# Designing an antibody against a Pseudomonas DUF6916 protein

The target, a DUF6916 domain-containing protein from Pseudomonas: MTIESLLPLVGSCFVSQTSHGSMPLYLYSVEALDRRGLPEHFAAPLSLIFSGSTQQMMSQDNYLLEHAEIGSLKLFLVPVVAPGTAPRDSAHYYQALLS

The starting antibody Fv, numbered sequentially along each chain: VH: QVQLVQSGAEVKKPGSSVKVSCKASGYTFTGLNMHWVRQAPGQGLEWIGYIAWKYGKTEYNQKFKDKATITADESTNTAYMELSSLRSEDTAVYYCARFDHDLAYWGQGTLVTVSS VL: DIQMTQSPSTLSASVGDRVTITCSASSSVLVLHWYQQKPGKAPKLLIYTANNLASGVPARFSGSGSGTEFTLTISSLQPDDFATYYCHQEKSKTWTFGQGTKVEVK

Modelled complex:
Amino acid sequence: MTIESLLPLVGSCFVSQTSHGSMPLYLYSVEALDRRGLPEHFAAPLSLIFSGSTQQMMSQDNYLLEHAEIGSLKLFLVPVVAPGTAPRDSAHYYQALLS
Amino acid sequence: QVQLVQSGAEVKKPGSSVKVSCKASGYTFTGLNMHWVRQAPGQGLEWIGYIAWKYGKTEYNQKFKDKATITADESTNTAYMELSSLRSEDTAVYYCARFDHDLAYWGQGTLVTVSS
Amino acid sequence: DIQMTQSPSTLSASVGDRVTITCSASSSVLVLHWYQQKPGKAPKLLIYTANNLASGVPARFSGSGSGTEFTLTISSLQPDDFATYYCHQEKSKTWTFGQGTKVEVK
């Protein structure tokens, strides 16, 4: 996955199927991280931030996400503090790193 | 508390245009979409289009691509929808709306009446 | 573009009845929501992502289904539930609504 293919998906819904039901996650942002310390032939890692329901907290884990445009994607999601521009207490936020 | 507050009712003649505003309060638009939906009297909900706040991208229902123009002003947290070449069948309540995982926010609606 | 068809269009029911409304899609839908709307008011979210109850919504409301067929159920109809109900699909960032189901007093 490239940043160019992911940026158009910002604001769209990914759905994770869990043993407890369908869990919607909205792609909040996509950023390329600093390459410092990586060999030049390695692509910069991408940080994806998802927002999710305030009614459900997703634990740190691997999730299979479905998307209407790109199909299935397996991501390791880590709960993170809300981004500085995000409304307080409006969502739970999760990060996935892609390399 | 997040609220979407829309501009007041409008009465227009056929062939004119109207611009409806939708001001968000309680938080910024960053990273989310604002949608516009209409409802003609006694009829169902019909999606018009959206604006993606972060990137300024718009998409429209094909039915409305030559009718509606959606814009936003980040500095005032306000989205706009302009309807051109109004016809009597454009008489409807127009809503701004956003959907955010488990929360739906709808403006109070703006009645646009087009009478000949 | 996805077409959403609700059934029935109008339903007469009494307090205490079990009410079932269906939403059929012309092609597979990943993200589907249900709304209640009363005259003169904006729609109110009931169910998000097919089967999740929205905050503050009574437990008598439930949703089920996947793919092309979805169902909203009211287990025991209450006076406050006479309203019009809409399904709403979200594909990427585009929206489609069903035509609505009016639930009215028998």
């Amino acid at each position: 996955m490239t940043i160019e293919s992911l940026l158009p998906l910002v604001g769209s819904c990914f759905v994770s199927q869990t043993s407890h039901g369908s869990m919607p996650l909205y792609l909040y942002s996509v950023e390329a991280l600093d390459r410092r310390g990586l060999p030049e032939h390695f692509a910069a890692p991408l940080s994806l931030i998802f927002s999710g329901s305030t009614q459900q907290m997703m634990s740190q884990d691997n999730y299979l996400l479905e998307h209407a445009e790109i199909g299935s994607l397996k991501l390791f999601l880590v709960p993170v503090v809300a981004p500085g521009t995000a409304p307080r207490d409006s969502a739970h936020y999760y990060q996935a790193l892609l390399s | 508390q997040v609220q979407l507050v829309q501009s007041g009712a409008e009465v227009k003649k056929p062939g004119s245009s109207v611009k409806v505003s939708c001001k968000a309060s309680g938080y910024t638009f960053t990273g989310l979409n604002m949608h516009w939906v209409r409802q003609a009297p006694g009829q169902g909900l019909e999606w018009i289009g959206y604006i993606a706040w972060k990137y300024g991208k718009t998409e429209y229902n094909q039915k409305f691509k030559d009718k509606a123009t959606i814009t936003a002003d980040e500095s005032t947290n306000t989205a706009y929808m302009e309807l051109s070449s109004l016809r009597s069948e454009d008489t409807a309540v127009y809503y701004c709306a956003r959907f955010d995982h488990d929360l739906a926010y709808w403006g109070q609606g703006t009645l646009v009446t087009v009478s000949s | 573009d996805i077409q959403m068809t609700q059934s029935p269009s109008t339903l007469s029911a009494s307090v205490g009845d079990r009410v079932t409304i269906t939403c059929s899609a012309s092609s597979s839908v990943l993200v589907l929501h249900w709304y209640q709307q009363k005259p003169g008011k904006a729609p109110k979210l009931l169910i998000y992502t097919a089967n999740n109850l929205a905050s503050g919504v009574p437990a008598r409301f439930s949703g089920s289904g996947s793919g092309t067929e979805f169902t909203l159920t009211i287990s025991s109809l209450q006076p406050d539930d006479f309203a019009t109900y809409y399904c709403h699909q979200e594909k990427s960032k585009t929206w489609t609504f069903g035509q609505g189901t009016k639930v009215e007093v028998k």

All structures and binding outcomes here are computed predictions, not measurements.

## Heavy-chain L32Y, light-chain N51P and T94Y

Q: Heavy-chain L32 and light-chain T94 have no stable target contact, and light-chain N51 grazes target S22. Does this mutant improve predicted binding over the starting design, our first incumbent?

A: No, it is neither better nor worse, so the incumbent stays. Heavy-chain Y32 reaches target P87, but the other new residues find no partner, and light-chain Y48 loses its hydrogen bond to target S53.

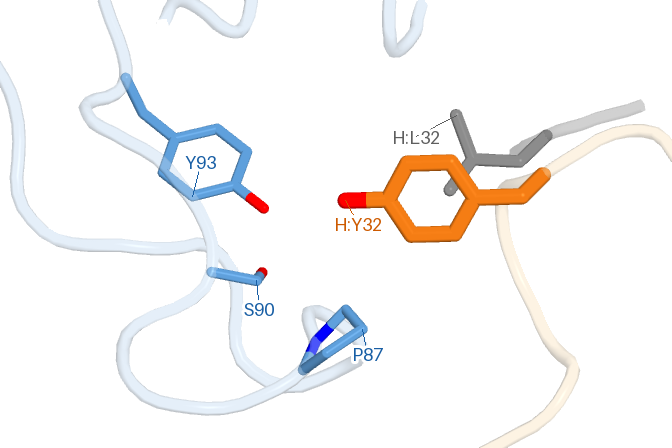
Heavy-chain L32Y near target P87, S90 and Y93, with the old side chain gray, the new one orange and target residues blue. In every panel, a dashed line is a polar contact in that particular model; the description keeps to bonds found in a majority of the models.

## Heavy-chain Y27F and N33Q, light-chain L30D

Q: Heavy-chain Y27 rests on target P87, and heavy-chain N33 hydrogen-bonds to target G11's backbone. Light-chain L30 lies against target V15, E66 and H67. Would this mutant bind weaker or stronger?

A: Weaker, the prediction says. Heavy-chain Q33 keeps the bond, but F27 leaves the proline. Light-chain D30 bonds to target A68's backbone while abandoning V15 and E66. Placing a carboxylate beside a valine and a glutamate may contribute to the loss.

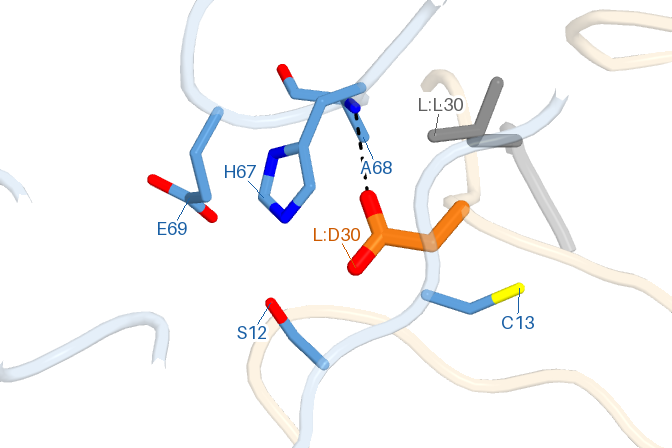
Light-chain L30D near target H67, A68 and E69, with the old binder laid onto the new pose.

## Heavy-chain N33V and K54R

Q: Heavy-chain N33 bonds to target G11's backbone, while heavy-chain K54 only brushes target S29. Would these swaps tighten or loosen the grip?

A: Tighten it, in the model, making this the incumbent. Heavy-chain V33 trades the bond for nonpolar contact with target G11, and R54 hydrogen-bonds to target Y28's backbone. Glycine's exposed surface may suit valine, and arginine offers more bonding geometries than lysine. Either could drive the gain.

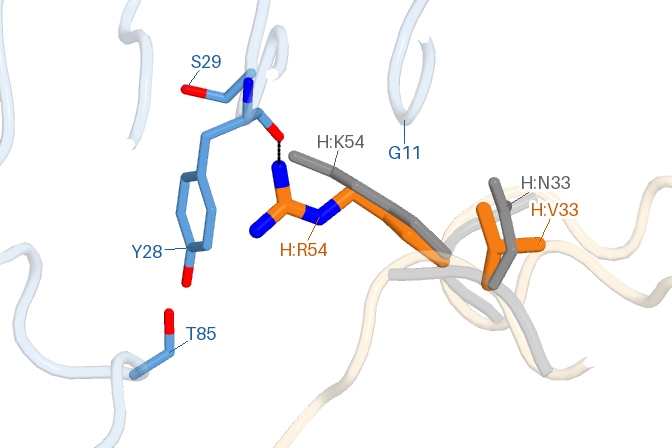
Heavy-chain K54R and N33V with target G11, Y28 and S29.

## Heavy-chain L32I, light-chain K91T

Q: Heavy-chain L32 now touches target G11 and Y28, and light-chain K91 skims target A68 and E69. Does this mutant retain, exceed or fall short of the incumbent's binding?

A: It retains the predicted binding and is not adopted. Heavy-chain I32 loses both contacts, R54 loses its backbone bond, and light-chain T91 remains peripheral. These contacts may matter little at this stage.

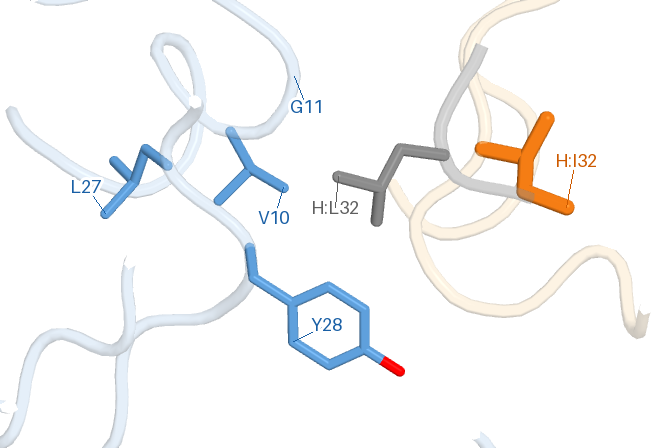
Heavy-chain L32I beside target V10, G11 and Y28.

## Light-chain L32F and E90D

Q: Light-chain L32 has no lasting target contact, while light-chain E90 touches and hydrogen-bonds to target Y26. Does this pair improve binding?

A: Yes, a predicted improvement, and both swaps carry forward. Light-chain F32 stays off the target, and the shorter D90 almost leaves target Y26, which heavy-chain F99 now contacts. The pair may let neighboring loops settle better, although heavy-chain R54's backbone bond disappears.

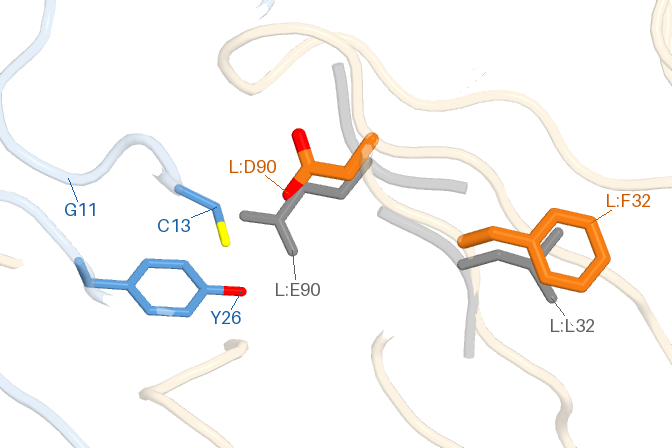
Light-chain E90D and L32F near target G11, C13 and Y26.

## Heavy-chain L32Y, light-chain D90E

Q: In this incumbent, heavy-chain L32 holds no target residue, and light-chain D90 grazes target Y26. Would this mutant bind weaker or stronger?

A: Weaker, most likely, by prediction. Yet heavy-chain Y32 meets target Y28 and P87 and hydrogen-bonds to Y93, while light-chain E90 regains its bond to target Y26. These added contacts do not explain the decline.

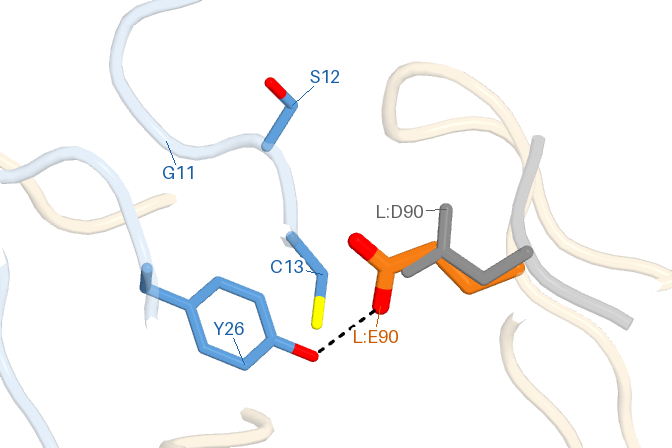
Light-chain D90E with target C13 and Y26.

## Heavy-chain L103E, light-chain D90E

Q: Heavy-chain L103 has no regular partner on the target, and light-chain D90 lies just within reach of target Y26. Would these swaps tighten or loosen the grip?

A: They are predicted to loosen it. Heavy-chain E103 finds no partner either, and light-chain E90 again bonds to target Y26. That bond may not repay the cost of fitting a longer acid into the interface.

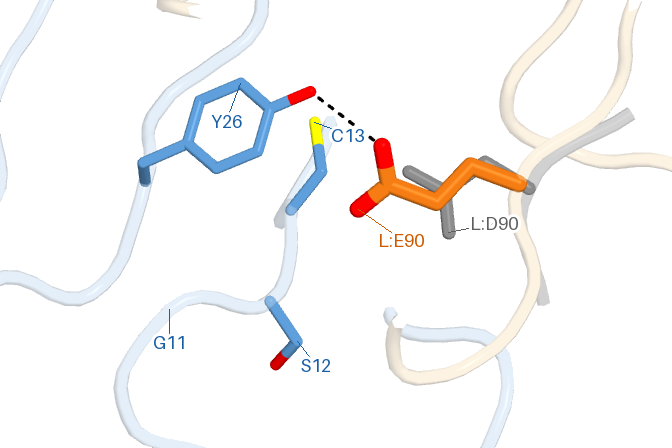
Light-chain D90E near target G11, S12 and Y26.

## Heavy-chain L32Y and K57R, light-chain D90E

Q: Heavy-chain L32 is unengaged, heavy-chain K57 brushes target P8, and light-chain D90 brushes target Y26. Is the incumbent's binding retained, exceeded or missed?

A: The modelled binding falls short. Heavy-chain R57 leans on target P8, heavy-chain Y32 makes no firm contact, and light-chain E90 bonds to target Y26. Every mutant restoring that glutamate fares worse, suggesting that aspartate fits better, though D90E is never tested alone.

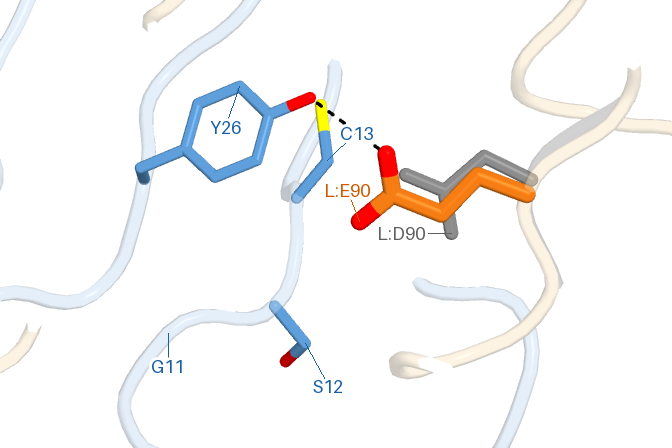
Light-chain D90E alongside target S12, C13 and Y26.

## Heavy-chain G26S and G31T, light-chain K93R

Q: Heavy-chain G26 skims target P87, and heavy-chain G31 skims target V10 and Y28. Light-chain K93 bonds to the backbone of target P8 and V10 and lies across G11 and S12. Does this mutant improve binding?

A: No, a predicted regression. Light-chain R93 preserves those contacts and adds target L9. However, both glycine replacements drift from the target, and heavy-chain T28 loses its bond to target T85's backbone. Their loop, CDR-H1, may need glycine's conformational freedom.

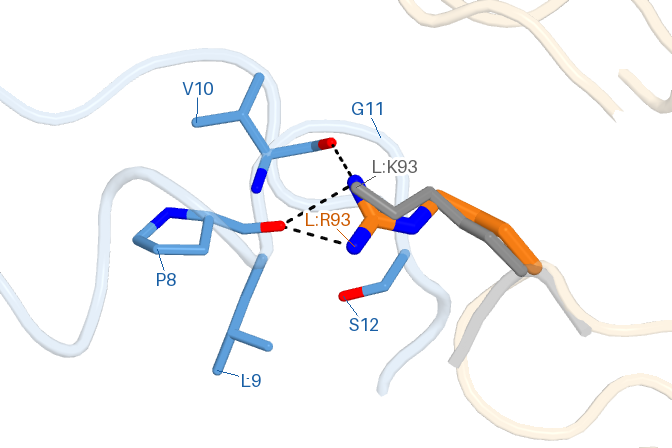
Light-chain K93R against target P8 through S12.

## Heavy-chain L32Y, light-chain T94Y

Q: Neither heavy-chain L32 nor light-chain T94 consistently reaches the target. Would tyrosines here make binding weaker or stronger?

A: Probably neither. The predictions are roughly equal, and the incumbent stays. Heavy-chain Y32 meets target Y28 and P87, while light-chain Y94 stays unengaged. New CDR-H3 contacts with target T54 and D89 may be offset by heavy-chain T28 losing its bond to target T85.

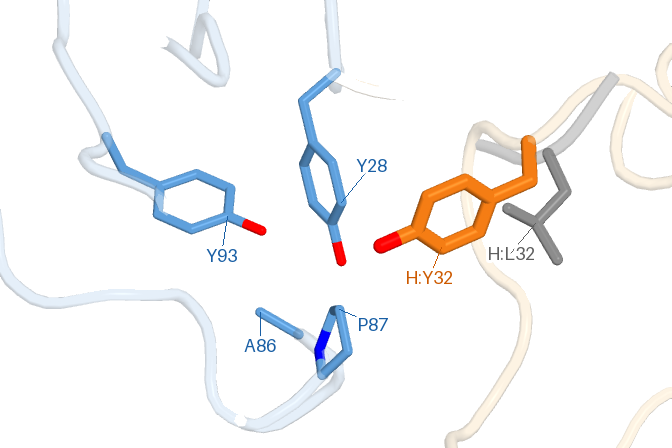
Heavy-chain L32Y among target Y28, A86, P87 and Y93.

## Heavy-chain L32Y and A52L, light-chain N51P

Q: Heavy-chain L32 and A52 lack stable target contacts, and light-chain N51 grazes target S22. Would these swaps tighten or loosen the grip?

A: Tighten it, as modelled, giving a new incumbent. Heavy-chain Y32 nestles against target Y28, A86 and P87 and hydrogen-bonds to Y93. Heavy-chain L52 covers target V10, and R54 bonds to target Y28's backbone and side chain. Light-chain P51 remains marginal.

L32Y and N51P have brought no gain in other company, so leucine's nonpolar reach may be the missing ingredient, though no mutant isolates it.

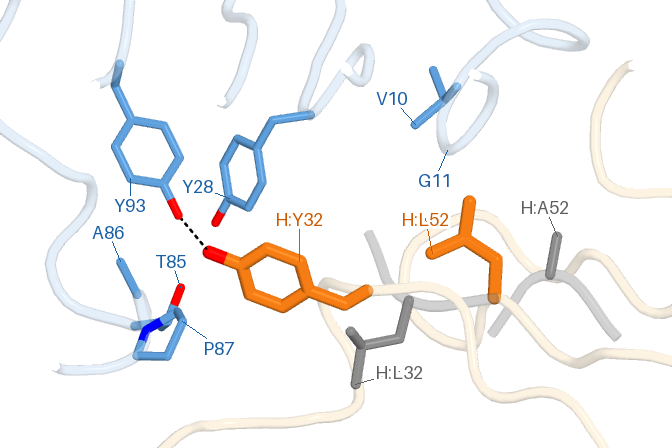
Heavy-chain L32Y and A52L with target V10, Y28, A86, P87 and Y93.

## Heavy-chain Y32F and Y55S

Q: Heavy-chain Y32 spans target Y28, A86 and P87 and bonds to Y93. Heavy-chain Y55 covers target L7 and V10 and bonds to V30's backbone. Does this mutant match, exceed or fall short of the incumbent?

A: Its computed binding falls short. Both positions disengage. Phenylalanine lacks the hydroxyl that may anchor the ring, and serine is probably too small to cover the nonpolar patch.

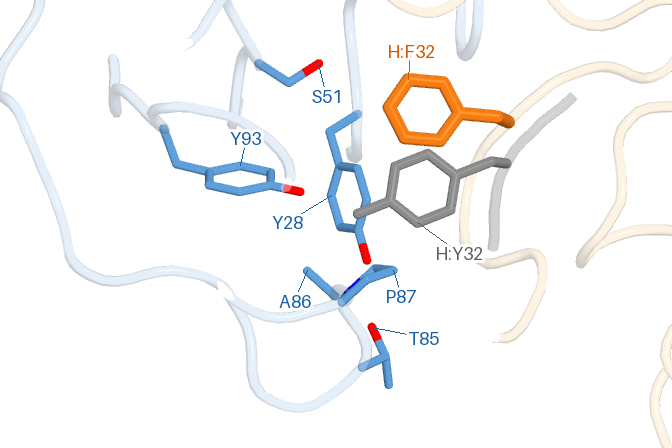
Heavy-chain Y32F near target Y28, A86, P87 and Y93.

## Light-chain P51S and K91R

Q: Light-chain P51 just reaches target S22, as light-chain K91 does target A68 and E69. Does this pair improve binding?

A: No, predicted binding is about unchanged, and the incumbent stands. Light-chain S51 has no firm contact, while R91 bonds to target A68's backbone and forms a salt bridge with E69. Charge pairs at an interface's edge often add little because water competes for them.

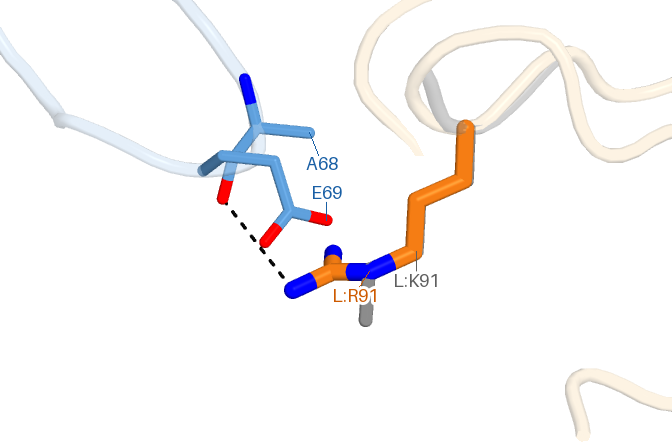
Light-chain K91R with target A68 and E69.

## Heavy-chain G31P and R54T

Q: Heavy-chain G31 brushes target Y28, which heavy-chain R54 holds through packing and hydrogen bonds. Would this mutant bind weaker or stronger?

A: Weaker, we expect from the model. Heavy-chain P31 touches target V10 and Y28, but T54 appears too short to reach. Proline may also distort CDR-H1, since heavy-chain T28 and Y32 release target T85 and Y28, respectively.

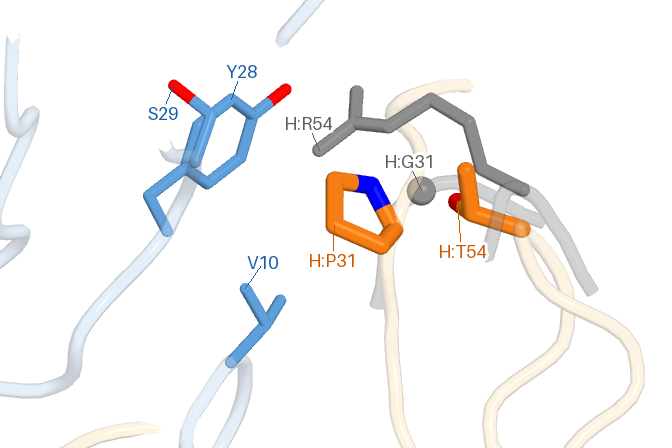
Heavy-chain G31P and R54T beside target V10, Y28 and S29.

## Heavy-chain Y27W, light-chain K93P

Q: Heavy-chain Y27 rests on target P87, and light-chain K93 bonds to the backbone of target P8 and V10. Would these swaps tighten or loosen the grip?

A: Loosen it, by prediction. Heavy-chain W27 keeps target P87, though heavy-chain Y32 loses it and A86. Light-chain P93, unable to donate hydrogen bonds, only skims target G11, which plausibly contributes to the decline.

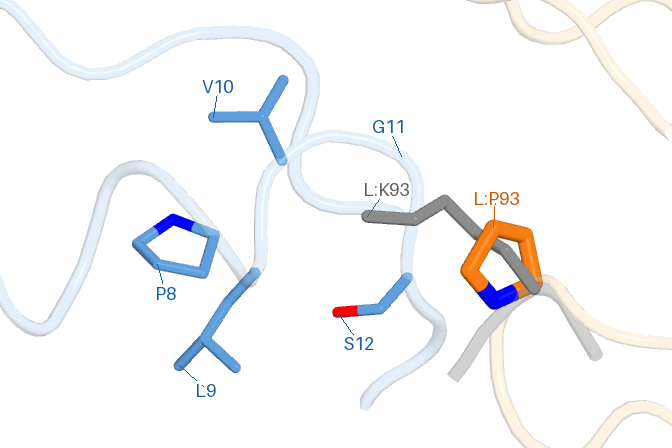
Light-chain K93P opposite target P8, V10 and G11.

## What this target wants

The best design carries heavy-chain L32Y, N33V, A52L and K54R with light-chain L32F, N51P and E90D. It is predicted to bind far better than the start, with a confidently modelled interface.

Its sequence: VH: QVQLVQSGAEVKKPGSSVKVSCKASGYTFTGYVMHWVRQAPGQGLEWIGYILWRYGKTEYNQKFKDKATITADESTNTAYMELSSLRSEDTAVYYCARFDHDLAYWGQGTLVTVSS VL: DIQMTQSPSTLSASVGDRVTITCSASSSVLVFHWYQQKPGKAPKLLIYTAPNLASGVPARFSGSGSGTEFTLTISSLQPDDFATYYCHQDKSKTWTFGQGTKVEVK

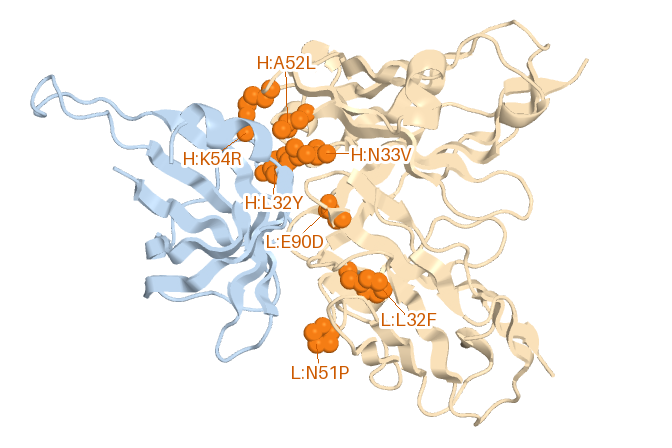
The final complex, with the target pale blue, the binder pale orange and changed side chains as orange spheres.

The predictions favor nonpolar cover for target L7, V10 and G11, supplied by heavy-chain Y55, L52 and V33. Around target Y28, P87 and Y93, they favor heavy-chain tyrosines at 27 and 32 and a long hydrogen-bond donor, arginine, at 54. Light-chain 93 seems to need a similar donor for the backbone of target P8 and V10. Light-chain L30 covers target V15, while heavy-chain D100, H101 and D102, never swapped, supply polar contacts to target S51, S53, T54 and D89.

Near target Y26, the predictions favor light-chain D90 over glutamate, alongside light-chain F32. They discourage shrinking heavy-chain R54 or Y55, replacing heavy-chain G31, and placing an acid at light-chain 30 or proline at light-chain 93. Because the swaps come in groups, each single-position preference remains an inference.